Side-chain replacements in a minibinder designed against an Exiguobacterium FlgN family protein

The target is a FlgN family protein from Exiguobacterium, or possibly one domain of it. Its binding site is a largely helical surface on which leucines and other nonpolar residues lie among charged ones. The binder has 66 residues and three helices. All structures and effects on binding described here come from computation, not experiment.

Target sequence: MELIDQLTAEHAALLKLAEEKKQVLIQNDMQRLSQLVKEEPIHLKRIEQLEQQRLAQMGTMTMTEWLQTHPEDVDSMRRLLQTIGQLKVLNELNAELLTQSLHYLNWHLELLIPEADDFTYGQSALDRAHFNRNA

Starting binder sequence: MQSILRQKKDLIQEHLNGDGHHNHFYRRYNKLYSIVFEVFESGDDDDDDALIAALAAYEEAWRRLQ

The predicted pose of the binder on its target:
Amino acid sequence: MELIDQLTAEHAALLKLAEEKKQVLIQNDMQRLSQLVKEEPIHLKRIEQLEQQRLAQMGTMTMTEWLQTHPEDVDSMRRLLQTIGQLKVLNELNAELLTQSLHYLNWHLELLIPEADDFTYGQSALDRAHFNRNA
Amino acid sequence: MQSILRQKKDLIQEHLNGDGHHNHFYRRYNKLYSIVFEVFESGDDDDDDALIAALAAYEEAWRRLQ
């Protein structure tokens, strides 16, 4: 069934994006992270569409019942599940890396509680004098 | 400096917990992928019983999402 191989291809595309995301998070490349985040929904939508087509083609027949009459699809289904497993492991790692990055950013933002930027505009006349001199 | 760090924080926060299509997929399908993985990992890669059980879990999750 060609749809099984197409499902695997879309999950493999997500796996490739997840591998790139890991490197991007390690390297702190937020511009590339923004691109990767925008690409993931494209593949997620395709997976939903392919699953709707698979359910329509199999009807009331389950995938295991399908294999009883189509044993040639066993390897394709195994590859799908293996790809999903690899994707899950890497997605969990990337979620931890993102959480660590968020904690780091929160800590830095708390230490950089403002000297000059957005929070000094409405302050005393003394603060206005310092702002004007810097501008 | 604070503006740049806040933009990075907002991007990461949106990715983890945001309201976008991406977050809805991971919320809906995270349980699916965890169940499928647990069933498949409990057997060998060549274990047909593990494959059949994992396929049943995969299909049940997708049929419930209909």
């Amino acid at each position: 069934m060609e749809l099984i191989d197409q499902l695997t291809a879309e999950h493999a595309a997500l796996l490739k994006l997840a591998e790139e995301k890991k490197q991007v998070l390690i390297q702190n490349d937020m511009q590339r992270l923004s691109q990767l985040v925008k690409e993931e929904p494209i593949h997620l939508k395709r997976i939903e569409q392919l699953e709707q087509q698979r359910l329509a083609q199999m009807g009331t027949m389950t995938m295991t019942e399908w294999l009883q009459t189509h044993p040639e699809d066993v390897d394709s289904m195994r590859r799908l599940l293996q790809t999903i497993g690899q994707l899950k492991v890497l997605n969990e790692l990337n979620a931890e890396l993102l959480t660590q990055s968020l904690h780091y950013l929160n800590w830095h933002l708390e230490l950089l509680i403002p000297e000059a930027d957005d929070f000094t505009y409405g302050q005393s006349a003394l603060d206005r004098a310092h702002f004007n001199r810097n501008a | 400096m604070q503006s740049i760090l806040r933009q990075k924080k907002d991007l990461i926060q949106e990715h983890l917990n945001g309201d976008g299509h991406h977050n809805h997929f991971y919320r809906r399908y995270n349980k699916l992928y965890s169940i499928v993985f647990e069933v498949f990992e409990s057997g060998d890669d060549d274990d047909d019983d593990a494959l059949i059980a994992a396929l049943a879990a995969y299909e049940e999750a997708w049929r419930r999402l209909q």

Each mutant is made from, and compared with, the best design so far. Replaced residues always belong to the binder.

With glutamine in place of both Lys9 and Tyr29, and phenylalanine in place of Glu59, predicted affinity falls sharply. No reliable complex emerges, so only the original contacts are known. Lys9 hydrogen-bonds to target Asn106, while Glu59 pairs with target Arg54 and bonds to the backbone of target Met63. Phenylalanine can do neither, which may contribute.

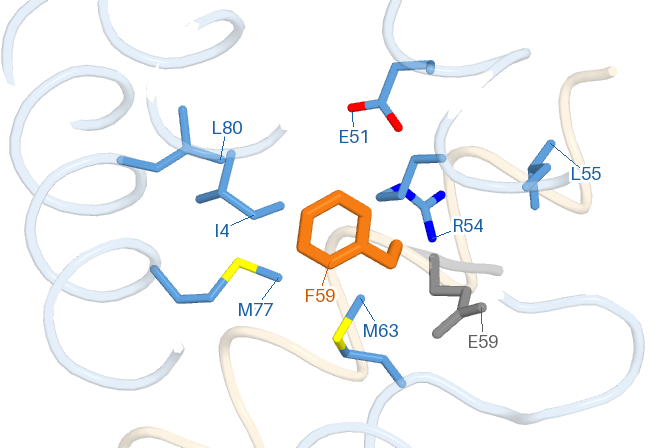
Phenylalanine in place of Glu59 near target Arg54 and Met63, with the old side chain gray, the new one orange and target residues blue. Each close-up shows one of several predicted models, with close polar atoms joined by dashes; the text goes by what most predictions agree on, which may be fewer bonds.

Carrying isoleucine in place of Met1 and Leu11, glutamine in place of His15 and glutamate in place of Tyr58, the binder forms a far weaker predicted interaction. Its placement is uncertain. Tyr58 normally lies against target Met63, Leu80 and Ile84 and hydrogen-bonds to target Glu51. Glutamate would bring like charge to this mostly oily patch, though the other replacements may also matter.

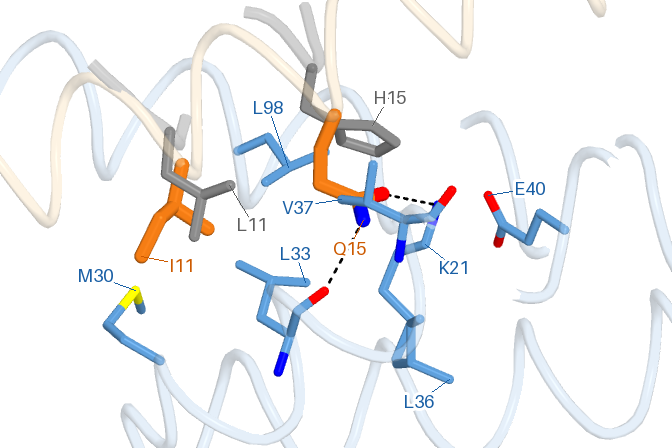
Glutamine in place of His15 and isoleucine in place of Leu11, with target Lys21, Met30, Val37 and Leu98.

Aspartate in place of His22, phenylalanine in place of Tyr29 and tyrosine in place of Phe37 together boost predicted affinity. Asp22 leaves target Glu40 and forms a salt bridge with target Lys45. Phe29 settles against target Leu14 and Leu44, whereas the tyrosine only grazed target Glu48. Tyr37 stays on target Gly85 and Lys88. Better charge pairing and nonpolar burial are both plausible causes, and all three replacements are carried forward.

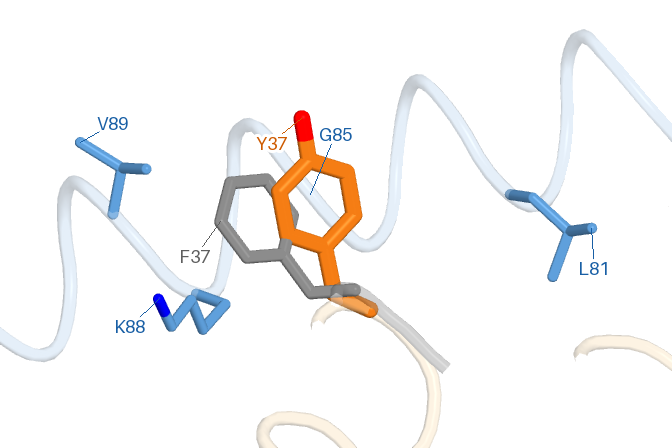
Tyrosine in place of Phe37, with target Gly85, Lys88 and Val89.

With leucine in place of Tyr37, alanine in place of Ile52 and histidine in place of Leu55, the binder's hold is expected to loosen greatly. The mutant cannot be placed with confidence. Alanine shortens the side chain that meets target Thr64, and histidine brings polarity to where Leu55 nestles among target Met63, Met77 and Leu81, probably a poor match.

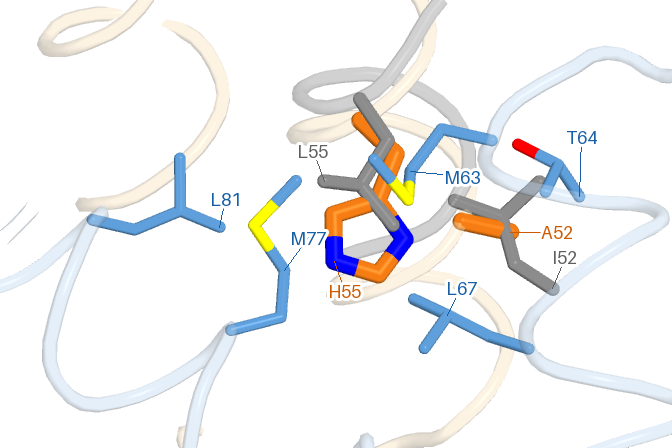
Histidine in place of Leu55 and alanine in place of Ile52, with target Met63, Thr64, Met77 and Leu81.

The mutant with phenylalanine in place of Gln13, tryptophan in place of Tyr26 and arginine in place of Trp62 is predicted to bind less strongly. Phe13 gains contact with target Leu102, and Arg62 forms salt bridges with target Glu48 and Glu51. However, position 62 loses target Ile47, and Trp26 gives up target Glu40, Leu44 and the hydrogen bond to Asn91. The new charge pairs apparently do not offset the losses.

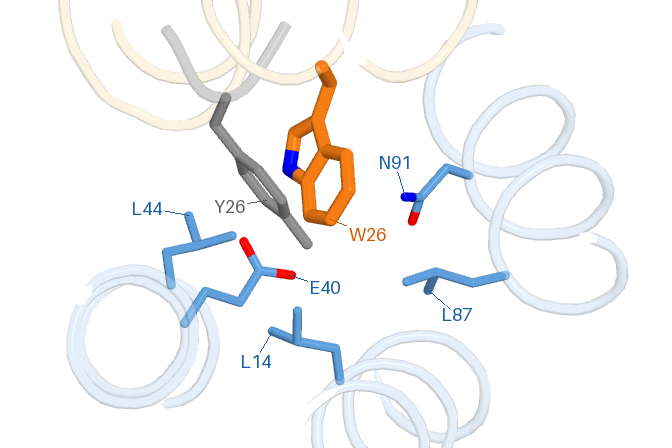
Tryptophan in place of Tyr26 near target Glu40, Leu44 and Asn91, with the old binder laid onto the new pose.

Modeling suggests that, with leucine in place of Met1, valine in place of Ile12, histidine in place of Leu16 and lysine in place of Glu59, the binder loses much of its affinity. No dependable structure results. Ile12 and Leu16 both cover target Leu98, which smaller or more polar side chains may do less well, and Lys59 could repel target Arg54.

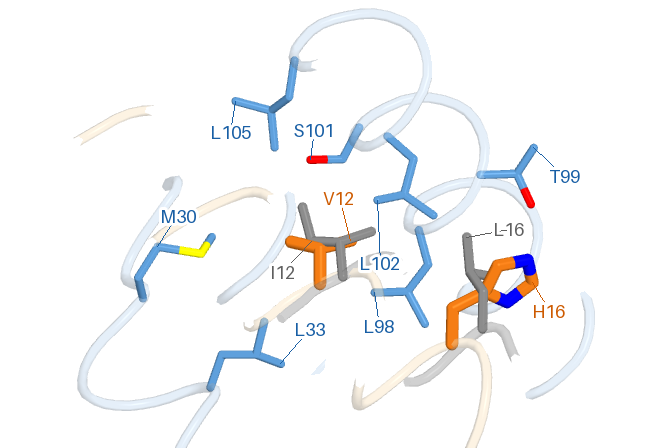
Valine in place of Ile12 and histidine in place of Leu16, with target Met30, Leu98 and Leu102.

When isoleucine alone is put in place of Trp62, predicted affinity falls. The indole spans target Ile47, Glu48 and Glu51, but isoleucine reaches only Glu51. The smaller contact surface is the likely cost, even though binder Arg63 gains hydrogen bonds to the target backbone.

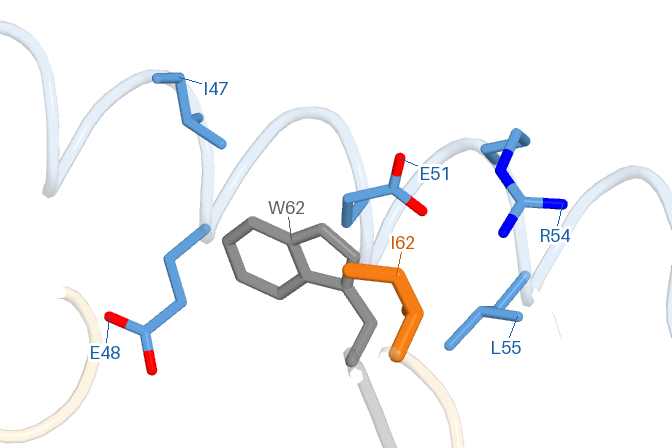
Isoleucine in place of Trp62, with target Ile47, Glu48 and Glu51.

Carrying methionine in place of Phe25, aspartate in place of Tyr26, phenylalanine in place of Tyr33 and asparagine in place of Asp45, the binder forms a weaker predicted interaction. Met25 keeps target Leu44, but Asp26 sits close to the like charge of target Glu40. Phe33 lacks the hydroxyl that bonds to target His11, and position 45 loses its backbone hydrogen bond to target Arg78. Any of these could contribute.

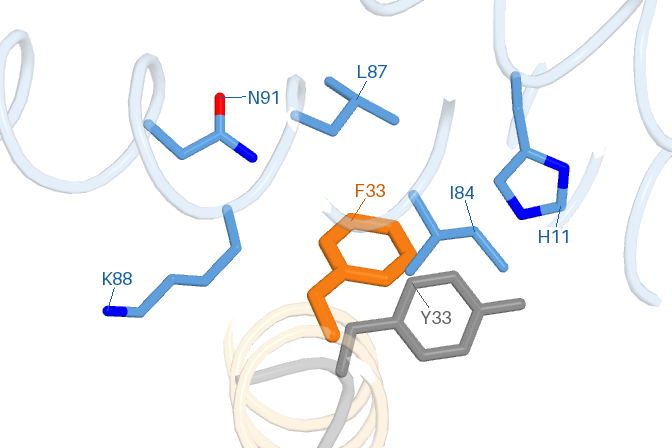
Phenylalanine in place of Tyr33, with target His11, Ile84, Leu87 and Lys88.

Lysine in place of Phe29 compromises predicted affinity. It still touches target Leu44 but no longer Leu14, and the hydrogen bond from binder Asn30 to target Asn91 disappears. This single replacement suggests that the leucine-lined spot prefers a nonpolar ring to a charge.

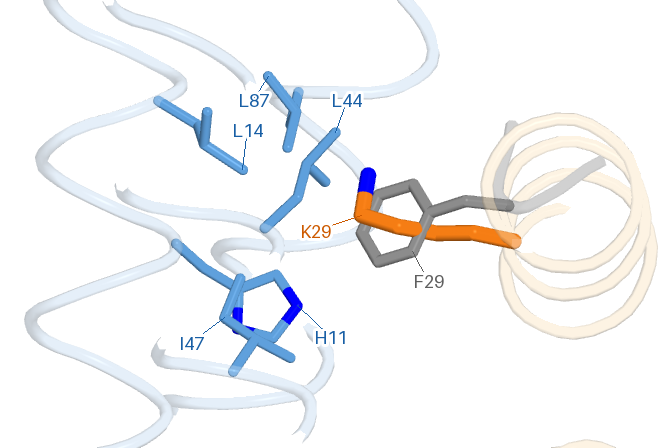
Lysine in place of Phe29, with target Leu14, Leu44 and Ile47.

With histidine in place of Asn30, asparagine in place of Ser34, threonine in place of Val36 and tyrosine in place of Phe40, the modeled hold loosens. Asn34 adds a hydrogen bond to target Lys88, and position 36 remains marginal. His30 loses target Asn91 and Tyr40 loses target Leu81, which may outweigh the new bond.

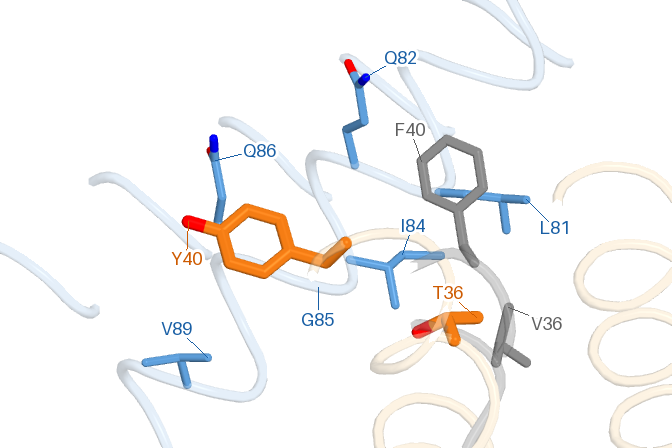
Tyrosine in place of Phe40 and threonine in place of Val36 near target Leu81 and Gln82, with the old binder laid onto the new pose.

The mutant with serine in place of Arg6, methionine in place of His15, tyrosine in place of Ser34 and isoleucine in place of Leu55 is computed to bind less strongly. Met15 adds nonpolar contacts but forfeits the hydrogen bond to target Lys21. Ile55 exchanges target Leu81 for Leu67, and binder Asp48 loses its salt bridge with target Arg78. The extra packing seems not to repay these losses.

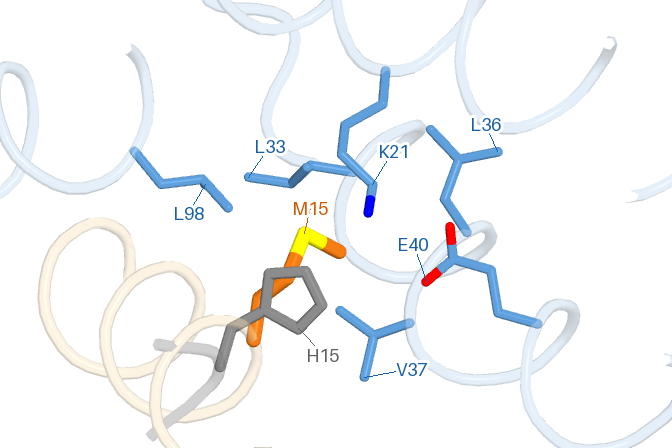
Methionine in place of His15, with target Lys21, Leu33, Leu36 and Val37.

Modeling indicates that, with tyrosine in place of Phe25, isoleucine in place of Tyr26, histidine in place of Phe40 and asparagine in place of Asp45, the binder loses affinity. Tyr25 and Ile26 touch only target Leu44. As in earlier mutants, replacing Phe40 goes with losing target Leu81, and Asn45 with losing target Arg78, though neither effect is isolated.

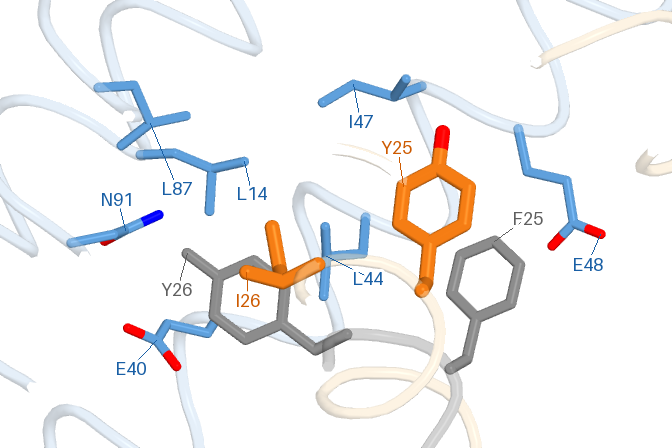
Isoleucine in place of Tyr26 and tyrosine in place of Phe25, with target Glu40, Leu44 and Asn91.

When arginine is put in place of Tyr26, predicted affinity rises, and the replacement is kept. Arg26 rests on target Leu44 but drops the contacts with target Glu40 and Asn91, while binder Lys8 gains a hydrogen bond to target Asn28. Positive charge may suit the vicinity of target Glu40, but no salt bridge appears, and the contacts do not clearly explain the gain.

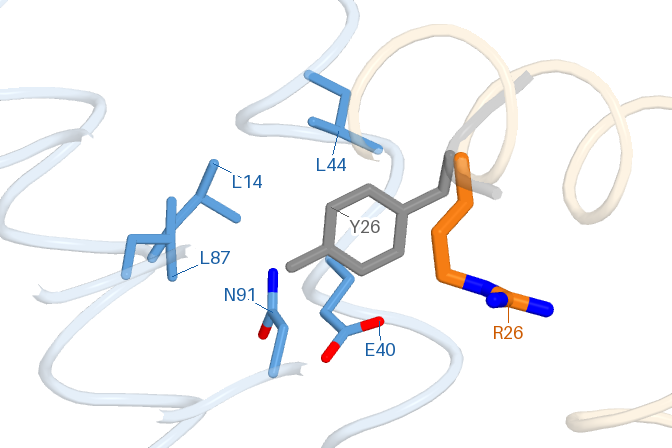
Arginine in place of Tyr26, with target Glu40, Leu44 and Asn91.

Carrying valine in place of Ile52 and Glu59, and glutamine in place of Tyr58, the binder forms a much weaker predicted interaction. The binding arrangement is again unresolved. The mutant lacks both the ring that covers target Met63, Leu80 and Ile84 and the charge that pairs with target Arg54, so the third helix probably loses its anchors.

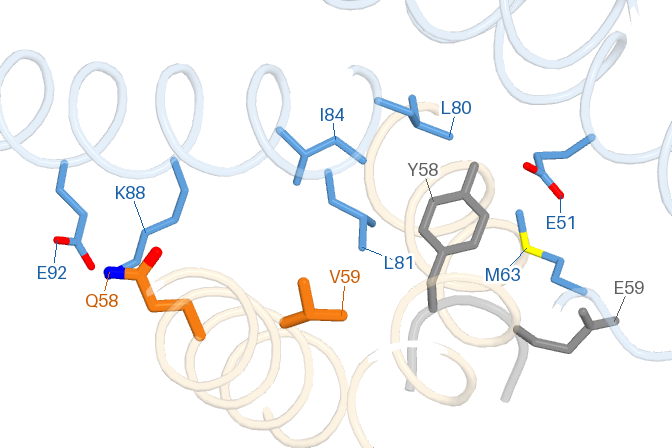
Glutamine in place of Tyr58 and valine in place of Glu59 near target Glu51, Met63 and Ile84, with the mutant laid onto the earlier design's pose.

Serine in place of Gln7, arginine in place of Lys9, aspartate in place of Ser34 and isoleucine in place of Trp62 together boost predicted affinity. Ser7 makes no lasting contact. Arg9 keeps the hydrogen bond to target Asn106 and adds contact with target Leu102, while Asp34 forms a salt bridge with target Lys88. Ile62 again reaches only target Glu51 and was unfavorable alone, so the gain probably arises elsewhere. All four are carried forward.

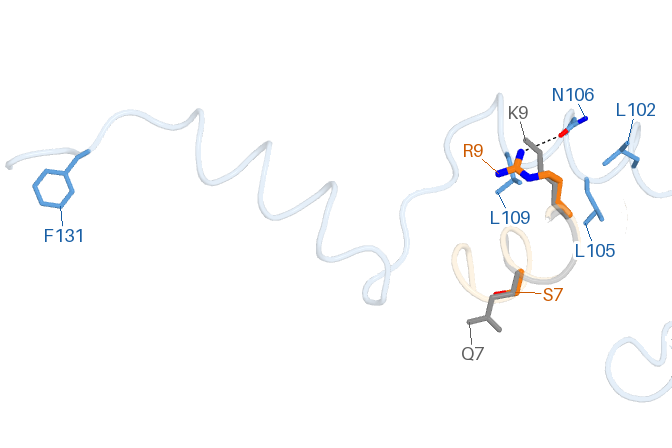
Arginine in place of Lys9 and serine in place of Gln7, with target Leu102, Leu105, Asn106 and Leu109.

With leucine in place of Gln66, the binder's hold is expected to stay about the same. Leucine trades a hydrogen bond to target Gln52 for packing against target Glu48, Glu51 and Gln52. The exchange appears even, and Gln66 is retained.

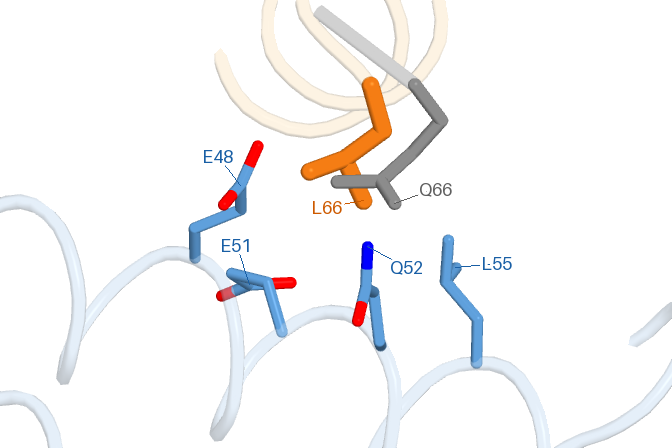
Leucine in place of Gln66, with target Glu48, Glu51, Gln52 and Leu55.

The mutant with serine in place of Leu5, valine in place of Arg26 and leucine in place of Gln66 is predicted to bind far less strongly. Ser5 only brushes target Leu109, on which leucine rests, and binder Arg9 loses its hydrogen bond to target Asn106. Val26 touches target Pro41 and Leu44 but carries no charge. Since Leu66 alone is neutral, the other two replacements are the likelier causes.

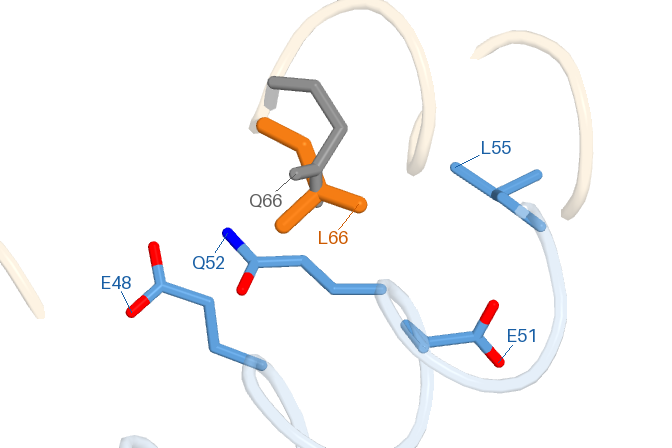
Leucine in place of Gln66 in this triple mutant, with target Glu48, Glu51, Gln52 and Leu55.

The best design overall carries Ser7, Arg9, Asp22, Arg26, Phe29, Asp34, Tyr37 and Ile62. It is predicted to bind far more strongly than the starting binder, through a confidently modeled interface.

Final binder sequence: MQSILRSKRDLIQEHLNGDGHDNHFRRRFNKLYDIVYEVFESGDDDDDDALIAALAAYEEAIRRLQ

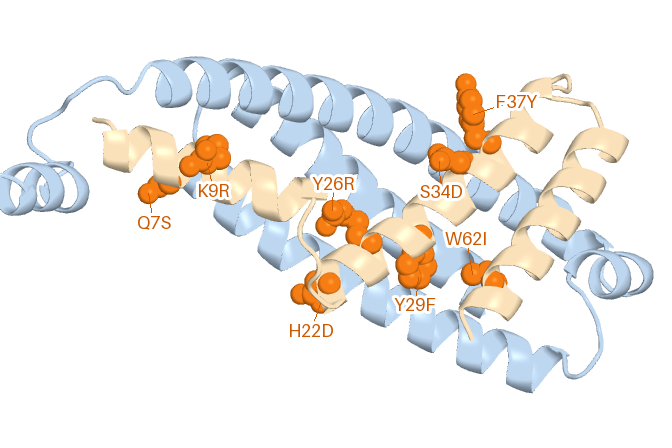
The whole final complex, with the target pale blue, the binder pale orange and side chains that differ from the start as orange spheres.

The predictions favor nonpolar binder side chains over the target's leucine-rich patches: Leu5 on target Leu109, Ile12 and Leu16 on target Leu98, Phe29 on target Leu44, and Phe40 and Leu55 on target Leu81. Tyrosines at binder positions 33 and 58 combine packing with hydrogen bonds to target His11 and Glu51. The favored designs also place acids at binder positions 34, 48 and 59, facing target Lys88, Arg78 and Arg54, and hydrogen-bonding residues at 9, 15 and 30, facing target Asn106, Lys21 and Asn91.

Single replacements support arginine over tyrosine at binder position 26, phenylalanine over lysine at 29 and, despite the final sequence, tryptophan over isoleucine at 62. The other preferences rest on contacts and combined replacements. On that weaker evidence, the predictions disfavor an acid near target Glu40, polar residues on the nonpolar patches and, above all, replacing binder Tyr58 or Glu59, which in every case accompanies a large computed loss of affinity.